Researcher: A loop tyrosine stands out at this site on Immunity protein 22 from Ralstonia, among acidic residues and a patch of leucines. Here are the sequences.

Target: MIDMGKDLKVSIWVGEFSDLDDLLQYVDVRYDDAGNLSNDFWRDIGIDWFDDDFREAALIDGRDLREEISEFSYGSSFADEVARDIGSDRKEGGSGIIMLYDFDYSARGCGGRSGRVRFVGSYDYRK

Starting minibinder: SDEEFEEFVERKLKHYKKVYKLSEEDFEELKEEAEELKEEFEEDYRELMRKYGSEGSEEFKIEFGEIFEKHKVKLKAELMKLIDKIRKRRKQ

The two are predicted to dock like this:
């Protein structure tokens, strides 16, 4: 049975971060006072949990956004679209980018700014 | 399959190099550690193949998932220890 394309979505956010430690602190999974797993990123975008193995995050400088995005896992398959979408929505480019693989956040009907990040979109990717 | 673990390792190495802006020398150090960890997985995978003779059984699939998770956790832990050492060396 062929399971093509529909399960291979990546959801992407951009935000402003002062340095790598700031970004990592924002996305790192921590135990809260009650012993539950949490982080600020999950809270801001309204999810309870996400598998760290499918999350990638890095600082970006924006000089060659297409190239920077292509360096993420499978990024050559979606970098053109993402760079165009970030460029056409010129309010903020961001200094950090967060990707959740195998997750279609756009299907939730949520968008725009959520705390420290702005949702860019959900995209098909190819392995 | 053993190709699945190799793909995971290659993806993590590529991402770690980008995130932590590792020099080629430091990246080679990380790759060497990752290769040792891949060999540990492959040994368990070969033992699993000897035990069941093929990949098709439900029992094989369950045990494969267990060794995959075990080695994934160990690989991430060991590579992050090395990255932390590298970062401390460069700051000092």

How do they meet?

Modeller: The binder's first helix runs from that tyrosine, target Tyr74, to target Leu20 and Leu24, while lysines on its third helix pair with target Asp53. All structures and outcomes here are computed, and none has been confirmed by experiment. Each candidate is compared with the parent, the best design so far.

Researcher: What about leucine in place of binder Val19, which rests against target Leu20?

Modeller: Predicted binding is greatly improved, and this becomes the parent. Leucine reaches target Leu24 as well as Leu20, while binder His15 loses contact with target Phe72. Fuller coverage of the hydrophobic patch is a tempting explanation, but the added contact need not be the cause.

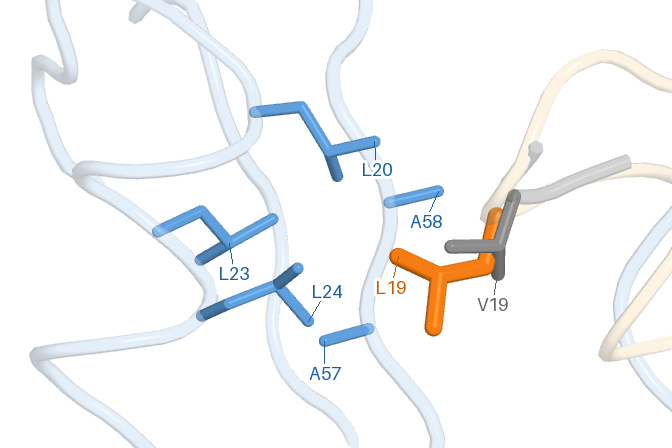
Leucine in place of binder Val19 near target Leu20 and Leu24, with the old side chain gray, the new one orange and target residues blue. The close-ups each come from a single predicted structure, whose polar contacts are dashed; the text goes by what most predictions agree on, which may be fewer bonds.

Researcher: Next come lysine in place of His15, valine in place of Lys18, valine in place of Leu19 and histidine in place of Lys76. On the target, the histidine touches Glu56 and Ala57, the lysines pair with Glu71 and Asp53, and the leucine covers the leucine patch.

Modeller: Predicted affinity falls sharply, and no reliable pose emerges. Lost salt bridges may contribute, but no change can be singled out.

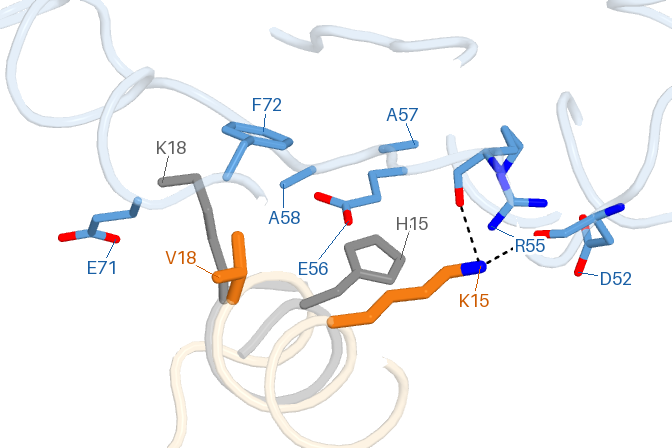
Valine in place of binder Lys18 and lysine in place of His15, near target Glu56, Ala57 and Glu71.

Researcher: And leucine in place of Lys14, isoleucine in place of Leu19, arginine in place of Lys76 and proline in place of Arg87? The originals meet target Glu71, the leucine patch, Asp53 and Asp21, respectively.

Modeller: Predicted binding is much reduced, with the binder's placement uncertain. Proline cannot keep the salt bridge to target Asp21 and might disrupt the third helix, though its effect is not isolated.

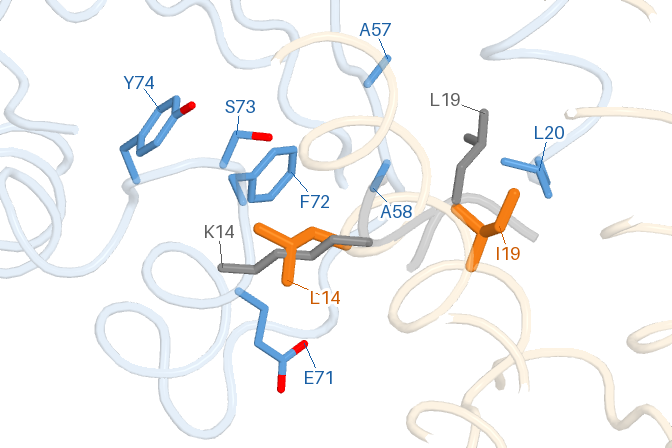
Isoleucine in place of binder Leu19 and leucine in place of Lys14, near target Leu20 and Glu71.

Researcher: Binder Arg11 hydrogen bonds to the backbone of target Asp53 and lies against Ser73 and Tyr74. What does aspartate in place of Arg11 do?

Modeller: It causes a large fall in predicted affinity, leaving no dependable pose. Aspartate is probably too short for those contacts, and it brings negative charge to an already acidic surface.

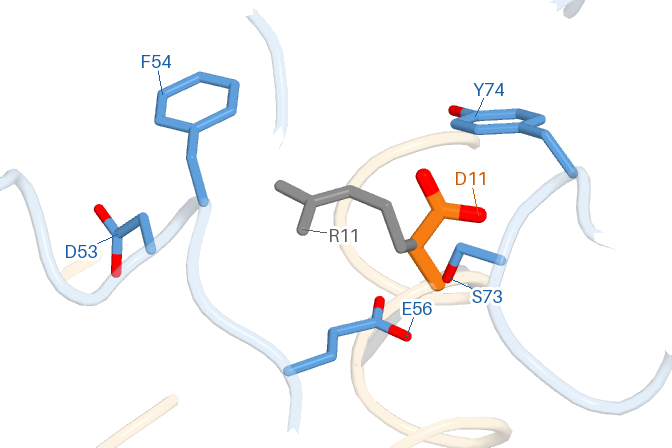
Aspartate in place of binder Arg11, overlaid on the parent's pose near target Asp53, Glu56 and Tyr74.

Researcher: How about alanine in place of Leu19, which contacts target Leu20 and Leu24?

Modeller: Predicted binding is about unchanged, so leucine stays. Alanine only grazes target Leu20, Ala57 and Ala58, while binder Glu7 gains a salt bridge to target Lys127. Bulk seems unnecessary here, so coverage alone does not explain leucine's advantage over valine.

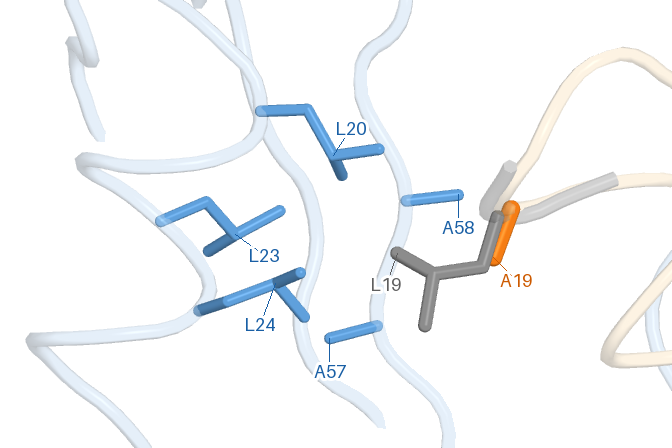
Alanine in place of binder Leu19, near target Leu20, Ala57 and Ala58.

Researcher: Consider tyrosine in place of Glu4, aspartate in place of Glu7, glycine in place of Lys21 and lysine in place of Glu47. Only Glu7 has a steady contact, a hydrogen bond to target Tyr74.

Modeller: Predicted affinity rises, and all four changes enter the parent. Binder Tyr4 lies against target Met1 and Ile2 and hydrogen bonds to their backbone. Binder Asp7 keeps the bond to target Tyr74, and the other two make no lasting contact. The new tyrosine plausibly helps by engaging the target's amino terminus, but the gain belongs to the group.

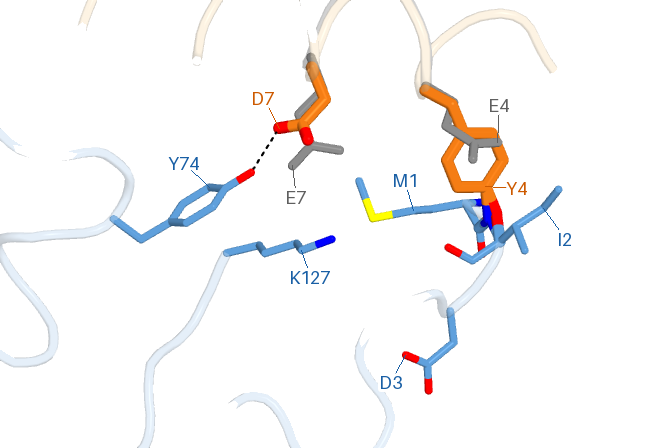
Aspartate in place of binder Glu7 and tyrosine in place of Glu4, near target Met1, Ile2 and Tyr74.

Researcher: What of aspartate in place of Lys14, valine in place of His15, lysine in place of Leu19 and glutamate in place of Tyr20? The lysine meets target Glu71 through Ser73, the histidine meets target Glu56 and Ala57, and the others sit on the leucine patch.

Modeller: Predicted binding is severely reduced, without a trustworthy pose. Charges on a hydrophobic patch and an acid beside target Glu71 are both likely liabilities.

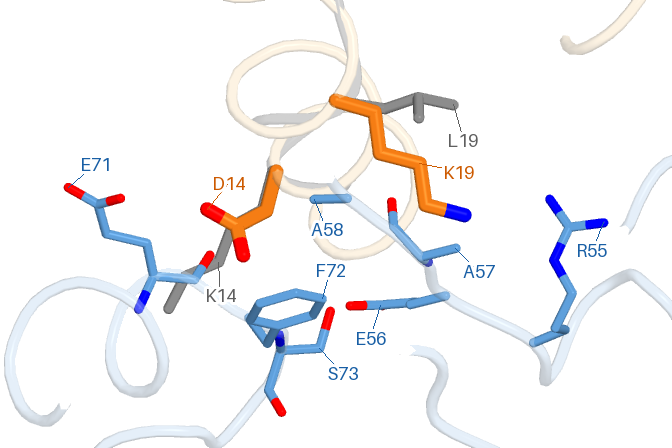
Lysine in place of binder Leu19 and aspartate in place of Lys14, overlaid on the parent's pose near target Ala57 and Glu71.

Researcher: And alanine in place of Lys81, on the third helix with no regular target partner?

Modeller: Predicted affinity holds level, and the parent stays. Alanine finds no partner either, which probably explains the tolerance.

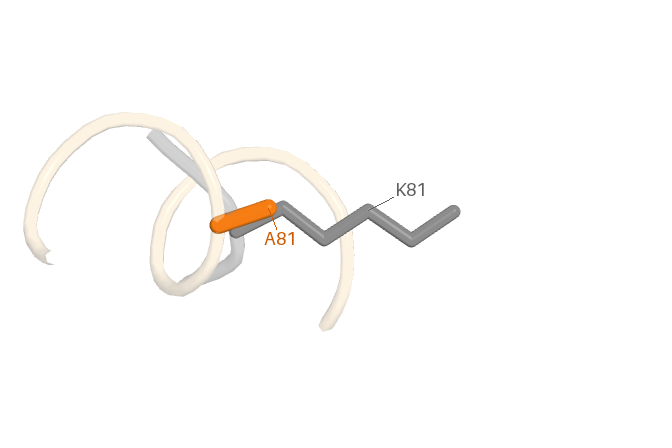
Alanine in place of binder Lys81, with no target residue close enough to draw.

Researcher: Binder Tyr20 leans on target Leu20. What happens with leucine in place of Tyr20?

Modeller: Predicted binding is reduced. Leucine hardly reaches target Leu20, binder Arg11 loses target Ser73, and binder His15 loses its hydrogen bond to target Ala57. The larger ring may help seat the whole helix.

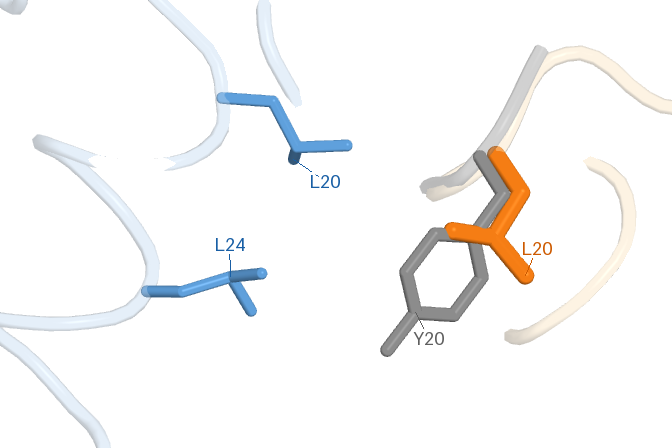
Leucine in place of binder Tyr20, near target Leu20 and Leu24.

Researcher: What about aspartate in place of Glu3, which has no stable contact with the target?

Modeller: That leaves predicted binding essentially unchanged, and it is not kept. The shorter side chain retains the charge and likewise engages nothing steadily.

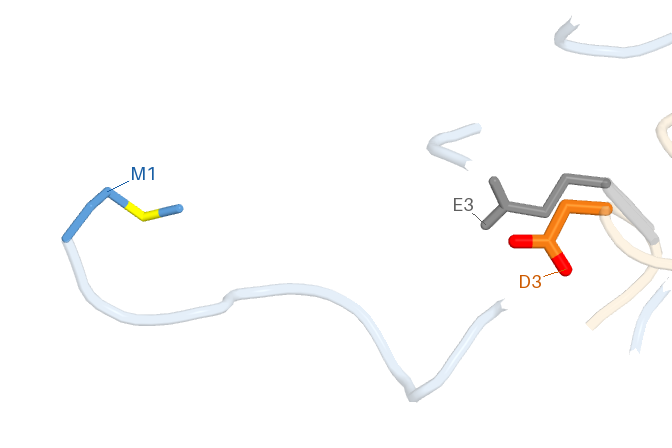
Aspartate in place of binder Glu3, near target Met1.

Researcher: And tyrosine in place of Glu10, also without a stable contact?

Modeller: Predicted binding is improved, making this the parent. The tyrosine settles against target Ser73 and Tyr74 and hydrogen bonds to the latter's backbone. Binder Asp7 gains a salt bridge to target Lys127 and binder Arg11 reaches target Phe54, although binder Lys14 leaves target Glu71 and Phe72. Tyrosine probably suits this loop by offering both a broad ring and a polar group.

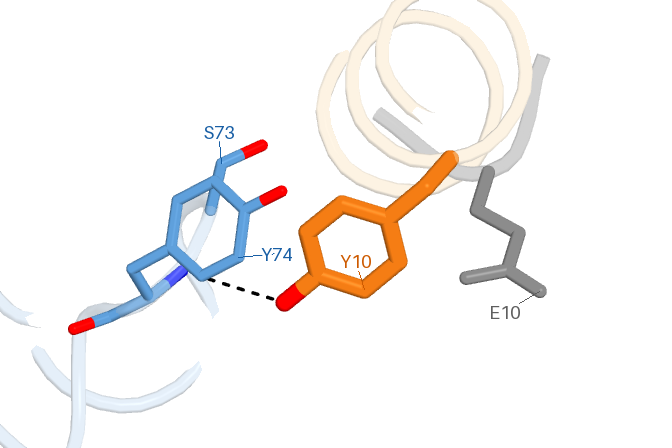
Tyrosine in place of binder Glu10, near target Ser73 and Tyr74.

Researcher: Take leucine in place of Arg11, leucine in place of Lys14, phenylalanine in place of Leu19 and asparagine in place of Lys72. On the target, the arginine spans Asp53 and the Tyr74 loop, the lysines meet Ser73 and Asp53, and the leucine meets the leucine patch.

Modeller: Predicted affinity falls steeply, and the pose is unresolved. Losing Arg11 fits the earlier aspartate result, though the other changes may share responsibility.

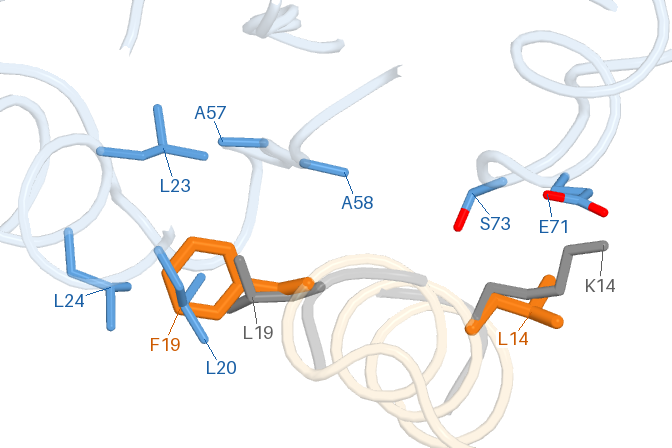
Phenylalanine in place of binder Leu19 and leucine in place of Lys14, overlaid on the parent's pose near target Leu20, Leu24 and Ser73.

Researcher: How about serine in place of Asp7, glutamate in place of Tyr10, glutamate in place of Lys14 and glutamine in place of Leu19? The first three contact the target's Tyr74 loop, the aspartate also pairs with target Lys127, and the leucine covers the patch.

Modeller: Predicted binding is greatly reduced, with no credible placement. Removing the ring, adding acids near an acidic surface and making position 19 polar could each contribute.

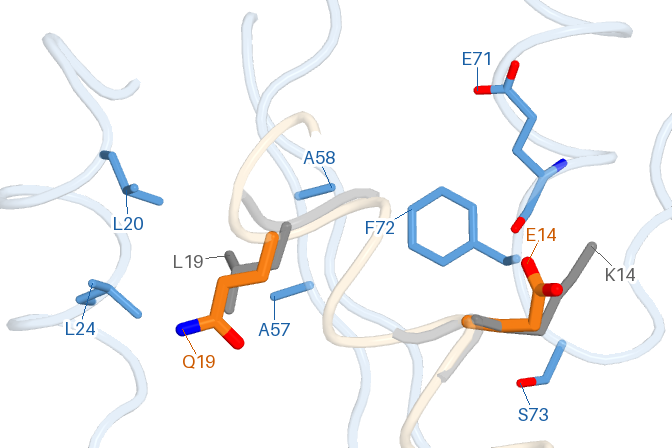
Glutamine in place of binder Leu19 and glutamate in place of Lys14, overlaid on the parent's pose near target Leu20, Glu71 and Ser73.

Researcher: Binder Lys72 forms a salt bridge with target Asp53. What does arginine in place of Lys72 do?

Modeller: Predicted affinity stays about the same, so lysine remains. Arginine keeps the salt bridge, suggesting that either positive side chain serves.

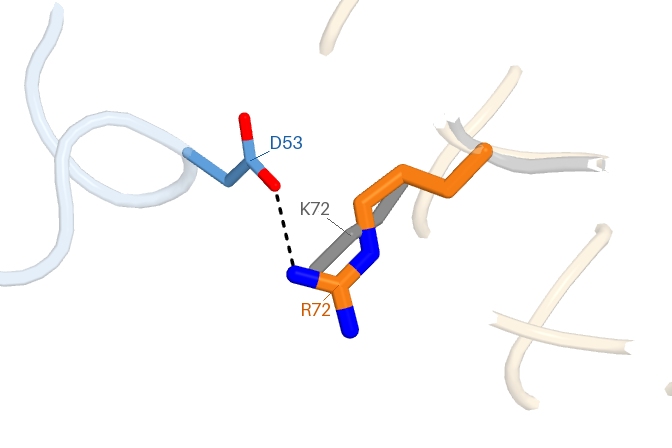
Arginine in place of binder Lys72, near target Asp53.

Researcher: And isoleucine in place of Leu19 by itself, where leucine touches target Leu20 and Leu24?

Modeller: Predicted binding is effectively unchanged, and the parent stands. Isoleucine keeps target Leu20 and trades Leu24 for Ala57. Since it branches like valine, branching alone cannot explain valine's poorer showing either.

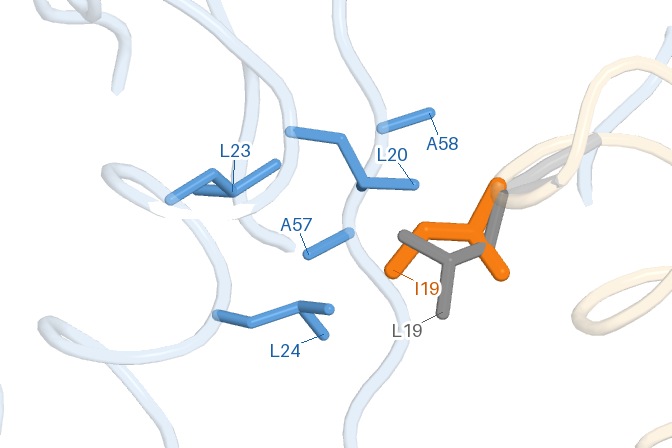
Isoleucine in place of binder Leu19, near target Leu20, Leu24 and Ala57.

Researcher: Another candidate has isoleucine in place of Tyr4, isoleucine in place of Tyr10, tyrosine in place of Lys14 and methionine in place of Leu19. The originals touch target Ile2, the Tyr74 loop, Ser73 and the leucine patch, respectively.

Modeller: Predicted affinity falls a long way. Methionine contacts target Leu24 and Ala57, but the other new residues have no steady partners, and binder Asp7 loses target Tyr74 and Lys127. Together, the changes seem to release the start of the first helix.

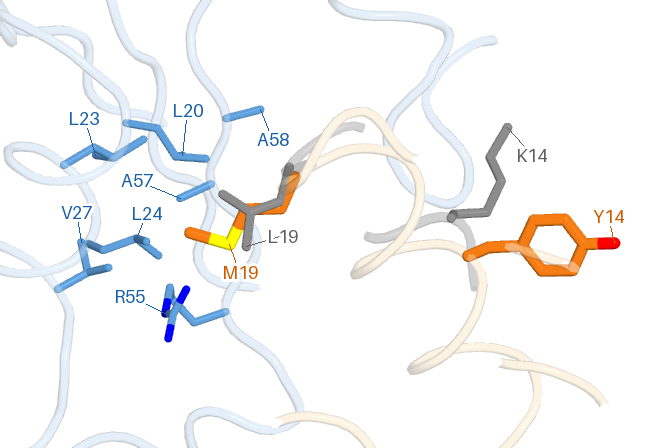
Methionine in place of binder Leu19 and tyrosine in place of Lys14, with target Leu20, Leu24 and Ala57.

Researcher: What about alanine in place of Tyr20, whose side chain meets target Leu20?

Modeller: Predicted binding is reduced. Alanine makes no persistent contact, which suggests, as leucine does, that this position benefits from tyrosine's reach.

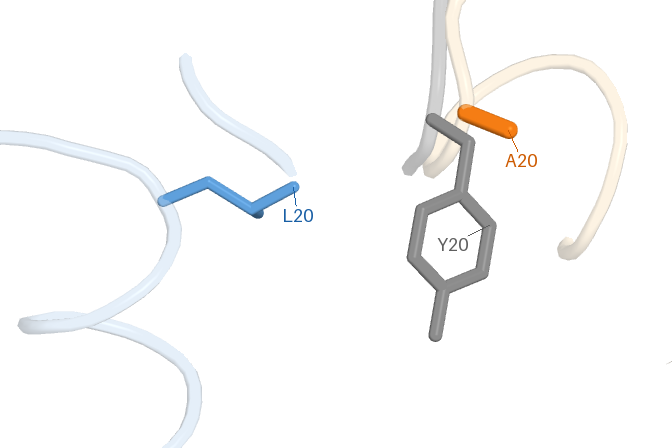
Alanine in place of binder Tyr20, near target Leu20.

Researcher: Which design is best overall?

Modeller: The candidate that introduces Tyr10, which also carries Tyr4, Asp7, Leu19, Gly21 and Lys47. Its predicted binding is greatly improved over the start, and its interface is modelled with confidence.

Its sequence is: SDEYFEDFVYRKLKHYKKLYGLSEEDFEELKEEAEELKEEFEEDYRKLMRKYGSEGSEEFKIEFGEIFEKHKVKLKAELMKLIDKIRKRRKQ

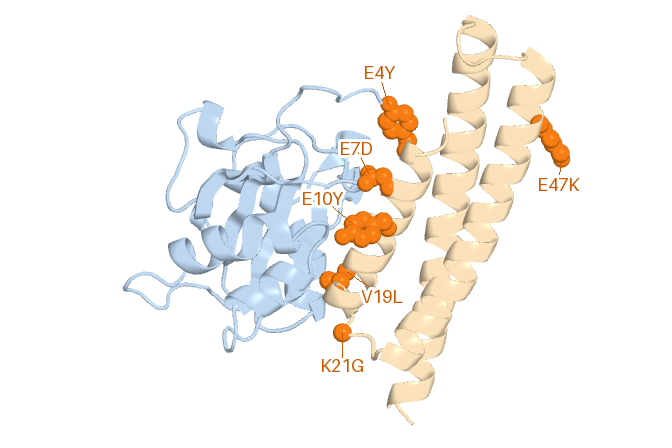
The whole final complex, with the target pale blue, the binder pale orange and side chains that differ from the start as orange spheres.

Researcher: So what does this target want from a binder?

Modeller: The predictions favor a first helix engaged along its length. Near its start, they favor tyrosine at binder position 10 against the target's Tyr74 loop. Tyrosine at 4 beside target Ile2 and aspartate at 7 by target Tyr74 and Lys127 also fit, though their support comes from combined changes.

In the middle, they favor arginine at 11, linking the backbone of target Asp53 to that loop. Binder His15 rests on target Glu56 and Ala57, and positive side chains face the acids: binder Lys18 at target Glu71, and binder Lys12, Lys76 and lysine or arginine at 72 around target Asp53.

At the leucine patch, they favor tyrosine at binder position 20 and leucine at 19, where alanine and isoleucine do about as well. They disfavor valine at 19, leucine or alanine at 20, aspartate at 11, and combinations that strip away salt bridges and tyrosines or put charge on the hydrophobic patch.